# Reshaping a minibinder for an IS200-like transposase

Target, the transposase IS200-like protein of Calycomorphotria hydatis (possibly one domain of it): MYNDPIAYFLTWTTYGTWLSGDGRGWIRDDSSEIQSESLPLQFLSDAMLTEPAFILSKQQRMDIKSAIEERVKYKRWILHAINVRTNHVHVVVSTRETSGKQSMSQLKSWATRRLKQTQQDRQKWWTRGGSARSIFTDSSLESIIHYVLHEQ

Starting binder, 63 residues: MTPEERVEKKLQKGKRLRAGKKKGELSPKDEKRFFNTLDDLSNMLLAMMLGGEYVPEDNDDDQ

Structure prediction before any mutation:
Amino acid sequence: MYNDPIAYFLTWTTYGTWLSGDGRGWIRDDSSEIQSESLPLQFLSDAMLTEPAFILSKQQRMDIKSAIEERVKYKRWILHAINVRTNHVHVVVSTRETSGKQSMSQLKSWATRRLKQTQQDRQKWWTRGGSARSIFTDSSLESIIHYVLHEQ
Amino acid sequence: MTPEERVEKKLQKGKRLRAGKKKGELSPKDEKRFFNTLDDLSNMLLAMMLGGEYVPEDNDDDQ
Repeated sequence: MYNDPIAYFLTWTTYGTWLSGDGRGWIRDDSSEIQSESLPLQFLSDAMLTEPAFILSKQQRMDIKSAIEERVKYKRWILHAINVRTNHVHVVVSTRETSGKQSMSQLKSWATRRLKQTQQDRQKWWTRGGSARSIFTDSSLESIIHYVLHEQ
Repeated sequence: MTPEERVEKKLQKGKRLRAGKKKGELSPKDEKRFFNTLDDLSNMLLAMMLGGEYVPEDNDDDQ
């Protein structure tokens, strides 16, 4: 119990969108201590892309949600919440013995496979890696589910 | 090392690689490292915002 997370809150972003200082409010301003004078937005925005930034269409967002639901069912995991935006994905999932890192990798890979069925001219889909938050209590799980579904 | 110190160190690496890229002086390996550094910075900031842990990809190519 003490070191056994009951779920993971996973987030990853689309390729090229890490370069925006206002990419839907997460690298936008000085609202956090880490975004102060030491991380200038122009440095992030000046990076050269090797192909256009990937922005998910409405159909692609639906396809990703379906693919993730399919993979979670296949793994016999529990999907508590999912929200697919134009430039990022939030998933709250209980996994058995799979780590947060590995579960995110599997879901990203499965989503990519689905996207490739309808778009074949892109090589880069996601930012490498992402964010994984271990959830240890039902109270935190409930709060995070609410955030993912209602407060983004 | 604190999360802020980790970000600052990664930012300095990014600045060096960006300078080389603007001059056209990066090897293909270092160009890959530049883009990996940008991904890492983005995820470090994302994790700090969301109260989570930064998750790198399976590569350790920080040489």

The site combines a helical stretch around target Phe43, a surface bearing Trp18 and Trp26, and a loop and strand running from Thr127 to Arg133. The binder meets it with two helices and a short strand.

All structures and binding effects here are computed, not measured, and may be mistaken. Each variant is compared with the template, the best design so far, and its replacements carry forward only if it is predicted to be better.

## p.Leu50Tyr

Q: Binder Leu50 rests against target Phe9 and Thr11. Suppose it becomes tyrosine: what happens to binding?

A: It is predicted to weaken. The ring adds target His90 and Tyr147, but binder Leu46 loses target Trp26 and Ser131. The extra bulk may disturb neighboring packing.

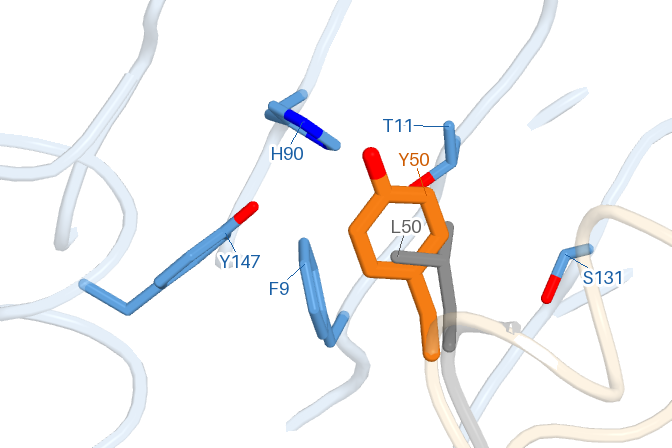
The p.Leu50Tyr replacement near target Phe9, Thr11, His90 and Tyr147, with the old side chain gray, the new one orange and target residues blue. Only one of the repeated predictions is pictured each time, with dashes for its possible hydrogen bonds; the text counts only contacts that most of the models share.

## p.Asn36Tyr

Q: Binder Asn36 touches and hydrogen-bonds to target Arg128. Should I worry about putting tyrosine here?

A: No, predicted binding is about the same. Tyrosine keeps the contact without the hydrogen bond, suggesting that bond is dispensable.

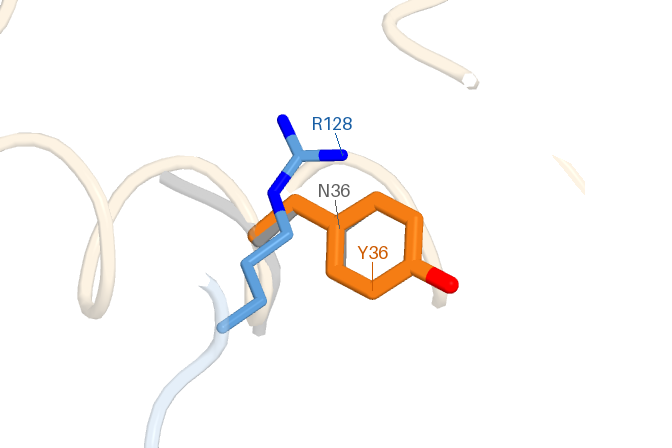
The p.Asn36Tyr replacement beside target Arg128.

## p.Leu38Glu/p.Ser42Asp

Q: Binder Leu38 contacts target Trp18, Phe43 and Ala47, while binder Ser42 touches Trp18. What happens if both turn acidic?

A: Predicted binding drops sharply. The binder shifts, Glu38 retains only target Trp18, and the first helix loses contacts with target Phe43 and Asp46. Burying charges against this greasy surface is probably costly, though neither replacement is tested alone.

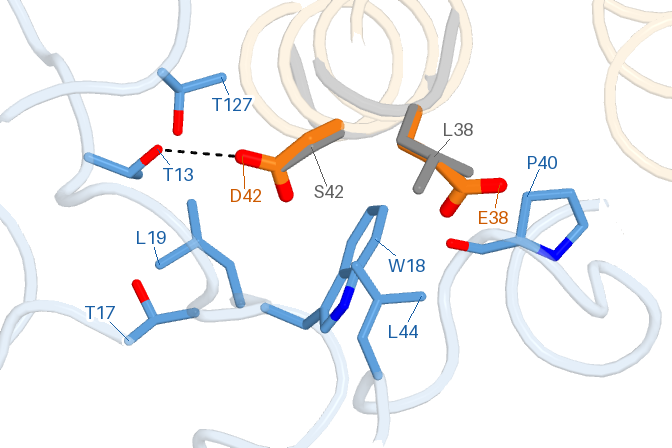
The p.Leu38Glu/p.Ser42Asp pair with target Trp18, Leu19 and Leu44.

## p.Leu11Phe

Q: Binder Leu11 lies against target Leu39 and Phe43. Does phenylalanine make a better binder?

A: No, it is predicted to be comparable. The ring touches target Ser38 instead, and binder Arg18 loses its salt bridge to target Asp46. This region seems to tolerate some rearrangement.

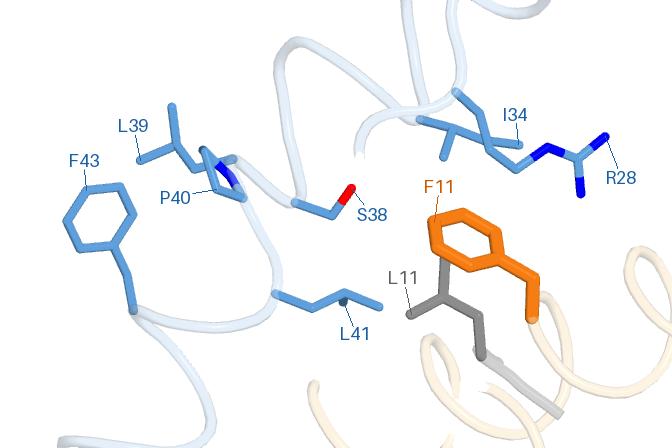
The p.Leu11Phe replacement near target Ser38, Leu39 and Phe43.

## p.Ser42Ala

Q: Binder Ser42 sits against target Trp18. Does alanine help or hurt?

A: Neither, by prediction. Alanine still touches the tryptophan, so the serine hydroxyl appears unnecessary.

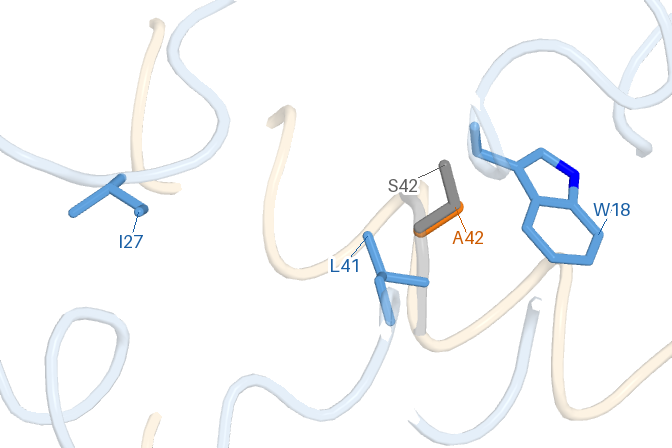
The p.Ser42Ala replacement beside target Trp18.

## p.Ser42Pro/p.Leu50Thr

Q: Binder Ser42 meets target Trp18, and binder Leu50 meets target Phe9 and Thr11. With proline and threonine in their places, does the binder lose grip?

A: Yes, its predicted grip loosens drastically, and it cannot be placed reliably on the target. Proline can break a helix, while threonine offers less hydrophobic surface than leucine. Either or both could be responsible.

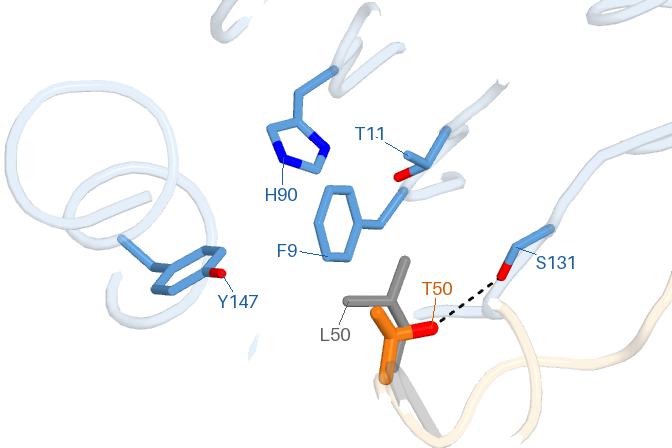
The p.Leu50Thr replacement with target Phe9, Thr11 and His90.

## p.Leu41Phe/p.Leu46Asn

Q: Binder Leu41 grazes target Leu39 and Phe43, while binder Leu46 nestles against target Thr11, Trp26 and Ser131. Suppose they become phenylalanine and asparagine: what follows?

A: Binding is expected to weaken. The binder shifts, with Phe41 reaching target Leu19, Ile34 and Ser38, and Asn46 hardly engaging the target. Losing leucine's hydrophobic packing at 46 is a plausible cause, but the added ring may contribute.

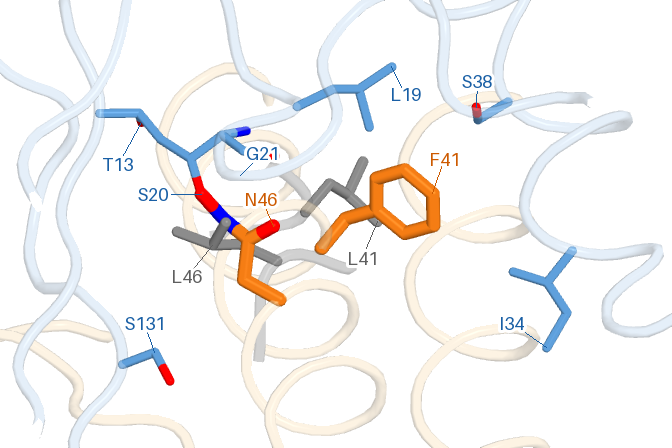
The p.Leu41Phe/p.Leu46Asn pair near target Thr13, Leu19, Ile34 and Ser38.

## p.Gly14Phe/p.Ser42Arg

Q: Binder Gly14 just brushes target Phe43, and binder Ser42 contacts target Trp18. Should I worry about this pair?

A: Yes, binding is predicted to worsen. Phe14 reaches target Phe43 and Arg42 adds target Thr127, but binder Arg18 loses target Phe43 and binder Leu46 loses target Trp26. One or both larger side chains may crowd the interface.

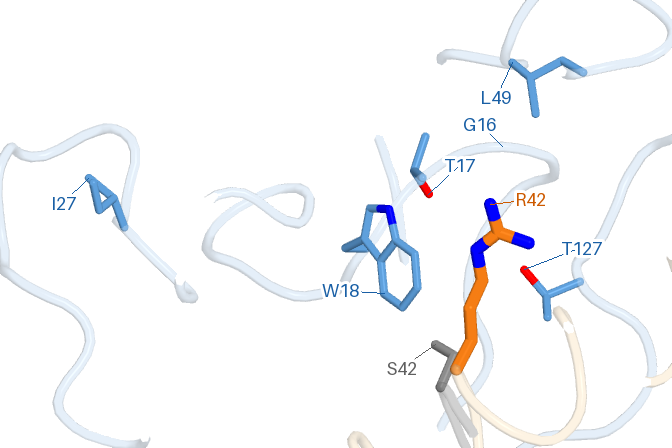
The p.Ser42Arg replacement with target Trp18 and Thr127.

## p.Leu50Phe

Q: Back at binder Leu50, next to target Phe9 and Thr11, what does phenylalanine do to binding?

A: Predicted binding decreases, despite added contacts with target Trp26, His90 and Tyr147. With tyrosine also faring worse, this spot seems to prefer leucine's size and shape to an aromatic ring.

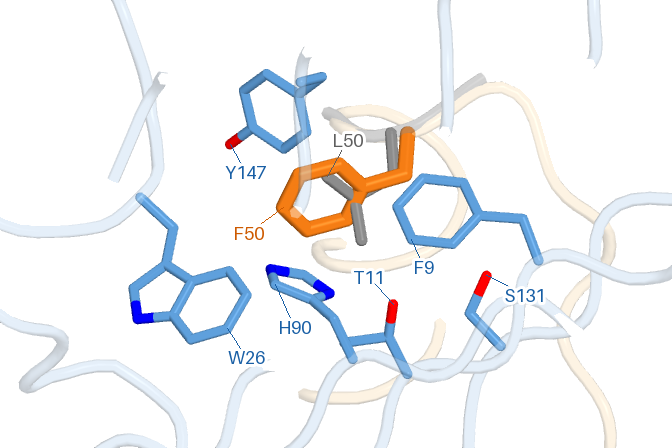
The p.Leu50Phe replacement among target Phe9, Thr11, Trp26, His90 and Tyr147.

## p.Ala47Gly

Q: Binder Ala47 makes only glancing contact with target Ser131. Is the glycine variant the better binder?

A: No, it is predicted to be worse. The contacts hardly change and do not explain this, though glycine's flexibility may destabilize the helix.

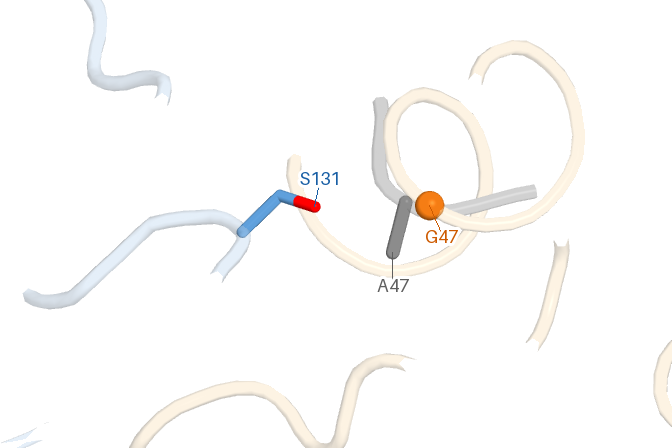
The p.Ala47Gly replacement beside target Ser131.

## p.Asn43Ser/p.Ala47Val

Q: Binder Asn43 hydrogen-bonds to the backbone of target Arg128 and touches Gly130, while binder Ala47 skims target Ser131. Do serine and valine help or hurt?

A: They are predicted to hurt badly, leaving no trustworthy bound arrangement. Serine may be too short to reach the loop, or branched valine too bulky for its spot; their effects cannot be separated.

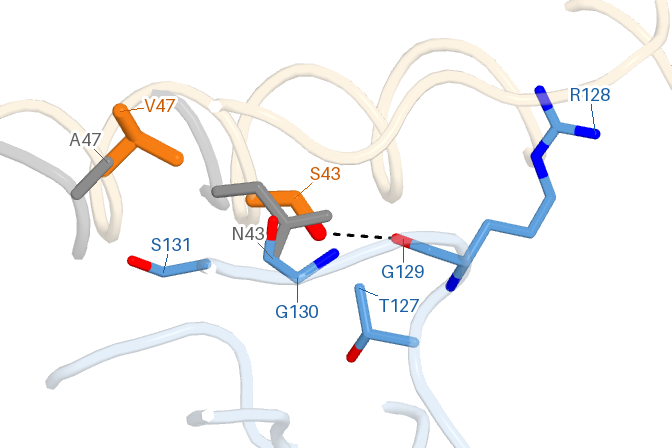
The p.Asn43Ser/p.Ala47Val pair along target residues Thr127 to Ser131.

## p.Glu53Asp/p.Glu57Trp

Q: Binder Glu53 pairs backbones with target Ala132. Binder Glu57 forms a salt bridge with target Lys108 and contacts Arg128 and Gly129. Does the grip loosen with aspartate at 53 and tryptophan at 57?

A: No, the predicted grip is about the same. Asp53 keeps the backbone bond, and Trp57 lies against target Lys101, Ser105 and Arg128. New packing may offset the lost salt bridge.

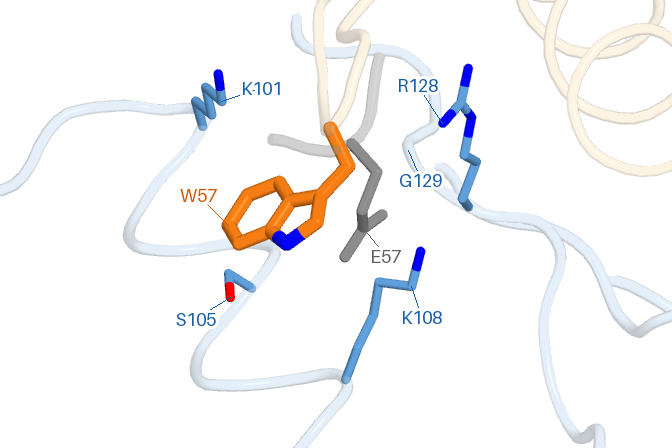
The p.Glu57Trp replacement near target Lys101, Ser105, Lys108 and Arg128.

## p.Leu38Val/p.Gly51Gln

Q: Binder Leu38 contacts target Trp18, Phe43 and Ala47, and binder Gly51 grazes target Arg133. Suppose valine and glutamine take their places: what happens?

A: Little change in binding is expected. Val38 keeps leucine's partners, and Gln51 leans on target Arg133. A smaller hydrophobic residue seems acceptable at 38, at least in this pairing.

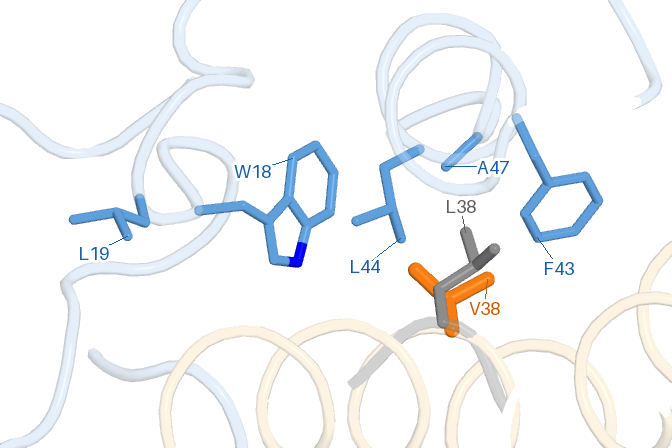
The p.Leu38Val replacement against target Trp18, Phe43 and Ala47.

## p.Asn43Asp

Q: Binder Asn43 bonds to the backbone of target Arg128 and touches Gly130. Should I worry about aspartate?

A: No, it is predicted to enhance binding, and this variant becomes the template. Asp43 hydrogen-bonds to target Thr127 and the backbones of Gly129 and Gly130. A carboxylate is a strong acceptor for backbone NH groups, which likely explains the fit.

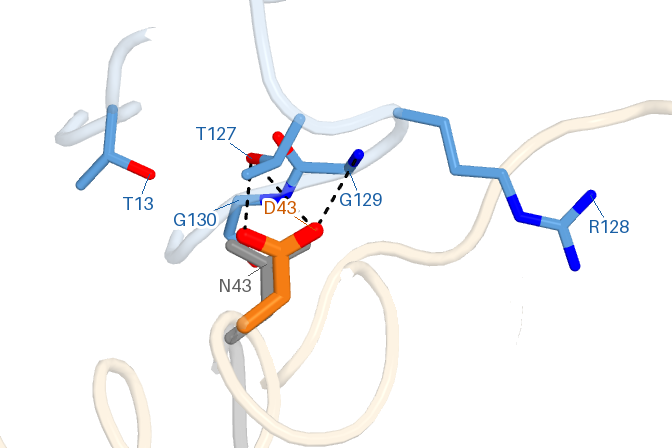
The p.Asn43Asp replacement beside target Thr127, Arg128, Gly129 and Gly130.

## p.Tyr54Arg

Q: Binder Tyr54 has only faint contact with target Gly130. What happens to binding with arginine here?

A: Predicted binding stays put. Arginine is equally remote, so this side chain probably contributes little to the interface.

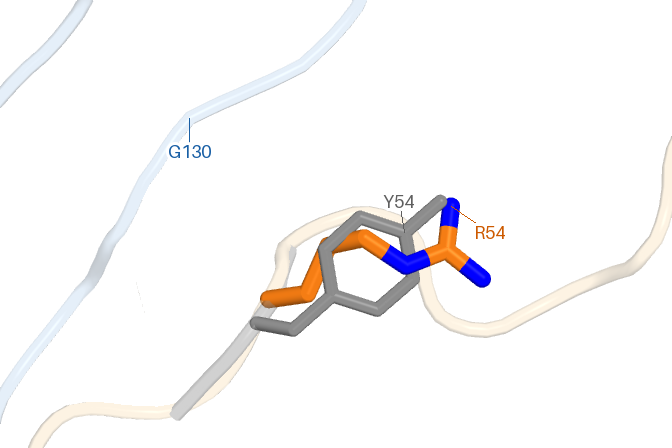
The p.Tyr54Arg replacement near target Gly130.

## p.Phe35Glu

Q: In the template, binder Phe35 rests on target Met48, Leu49 and Thr50. Is glutamate the better choice?

A: Yes, it is predicted to bind better, and it joins Asp43 in the template. Glu35 gives up the ring's contacts to touch and hydrogen-bond with target Tyr15. This patch apparently rewards a polar partner, and nearby target Lys124 may also favor the negative charge.

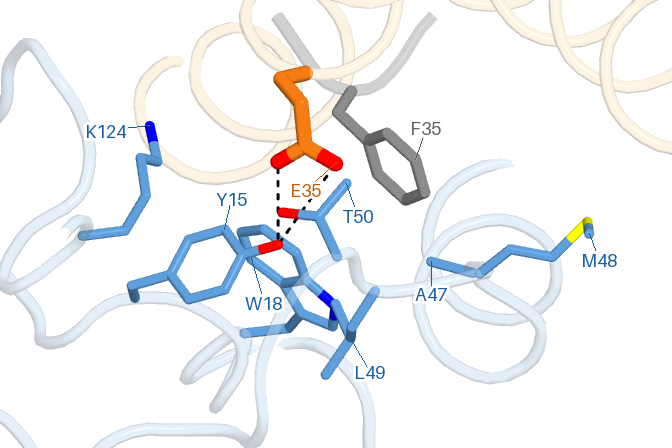
The p.Phe35Glu replacement with target Tyr15, Met48, Thr50 and Lys124.

## p.Arg18His/p.Phe34Tyr

Q: In the template, binder Arg18 contacts target Phe43, and binder Phe34 only brushes target Phe43 and Met48. Do histidine and tyrosine help or hurt?

A: They are predicted to help, and both are kept. His18 touches target Phe43 and Met48, while Tyr34 lies against Met48 and hydrogen-bonds to its backbone. A closer fit around this methionine may explain the gain, but neither replacement can be credited alone.

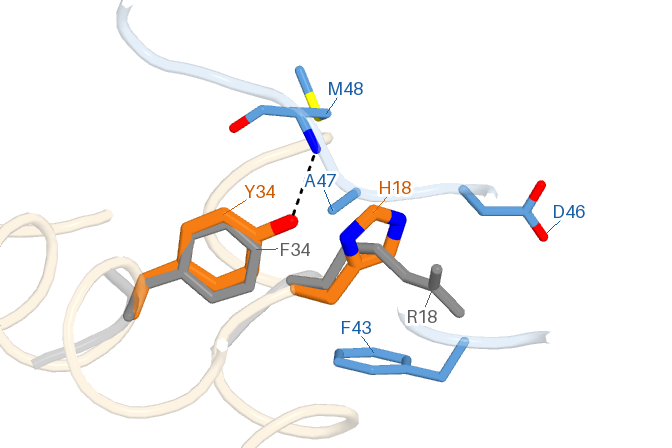
The p.Arg18His/p.Phe34Tyr pair near target Phe43, Asp46 and Met48.

## What this target wants

The best design is p.Arg18His/p.Phe34Tyr/p.Phe35Glu/p.Asn43Asp. It has a confidently modelled interface and is predicted to bind far better than the starting binder.

Final sequence: MTPEERVEKKLQKGKRLHAGKKKGELSPKDEKRYENTLDDLSDMLLAMMLGGEYVPEDNDDDQ

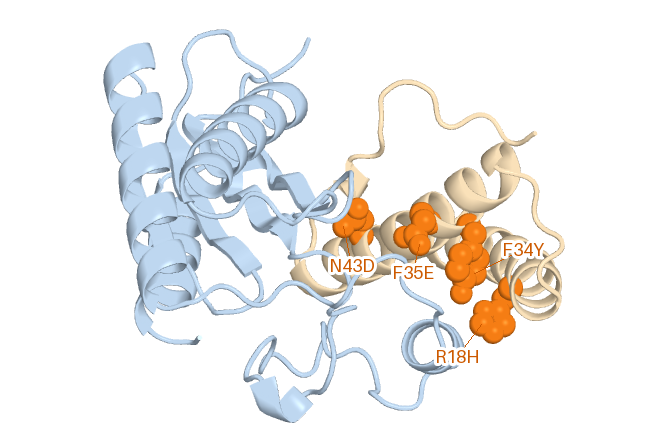
The final complex, with the target pale blue, the binder pale orange and side chains that differ from the start as orange spheres.

The predictions favor a hydrophobic center with well-placed polar groups around it. On the binder, that means leucine or valine at 38 against target Trp18 and Phe43, leucine at 46 near target Trp26, and leucine at 50 against target Phe9 and Thr11. Small side chains suit binder positions 42 (serine or alanine) and 47 (alanine).

Around that center, they favor binder Asp43 for the target's Thr127 to Gly130 stretch, binder Glu35 for target Tyr15, and binder His18 and Tyr34 together around target Met48. Binder residues 53 and 55 hold the target strand through backbone bonds, while positions 11, 36 and 54 tolerate the replacements tried.

The predictions argue against aromatic rings at binder position 50 and glycine at 47. Less certainly, because these come in pairs, they also disfavor charge at 38 or 42, proline at 42, asparagine at 46, and serine at 43 with valine at 47. Added contacts alone do not ensure better predicted binding.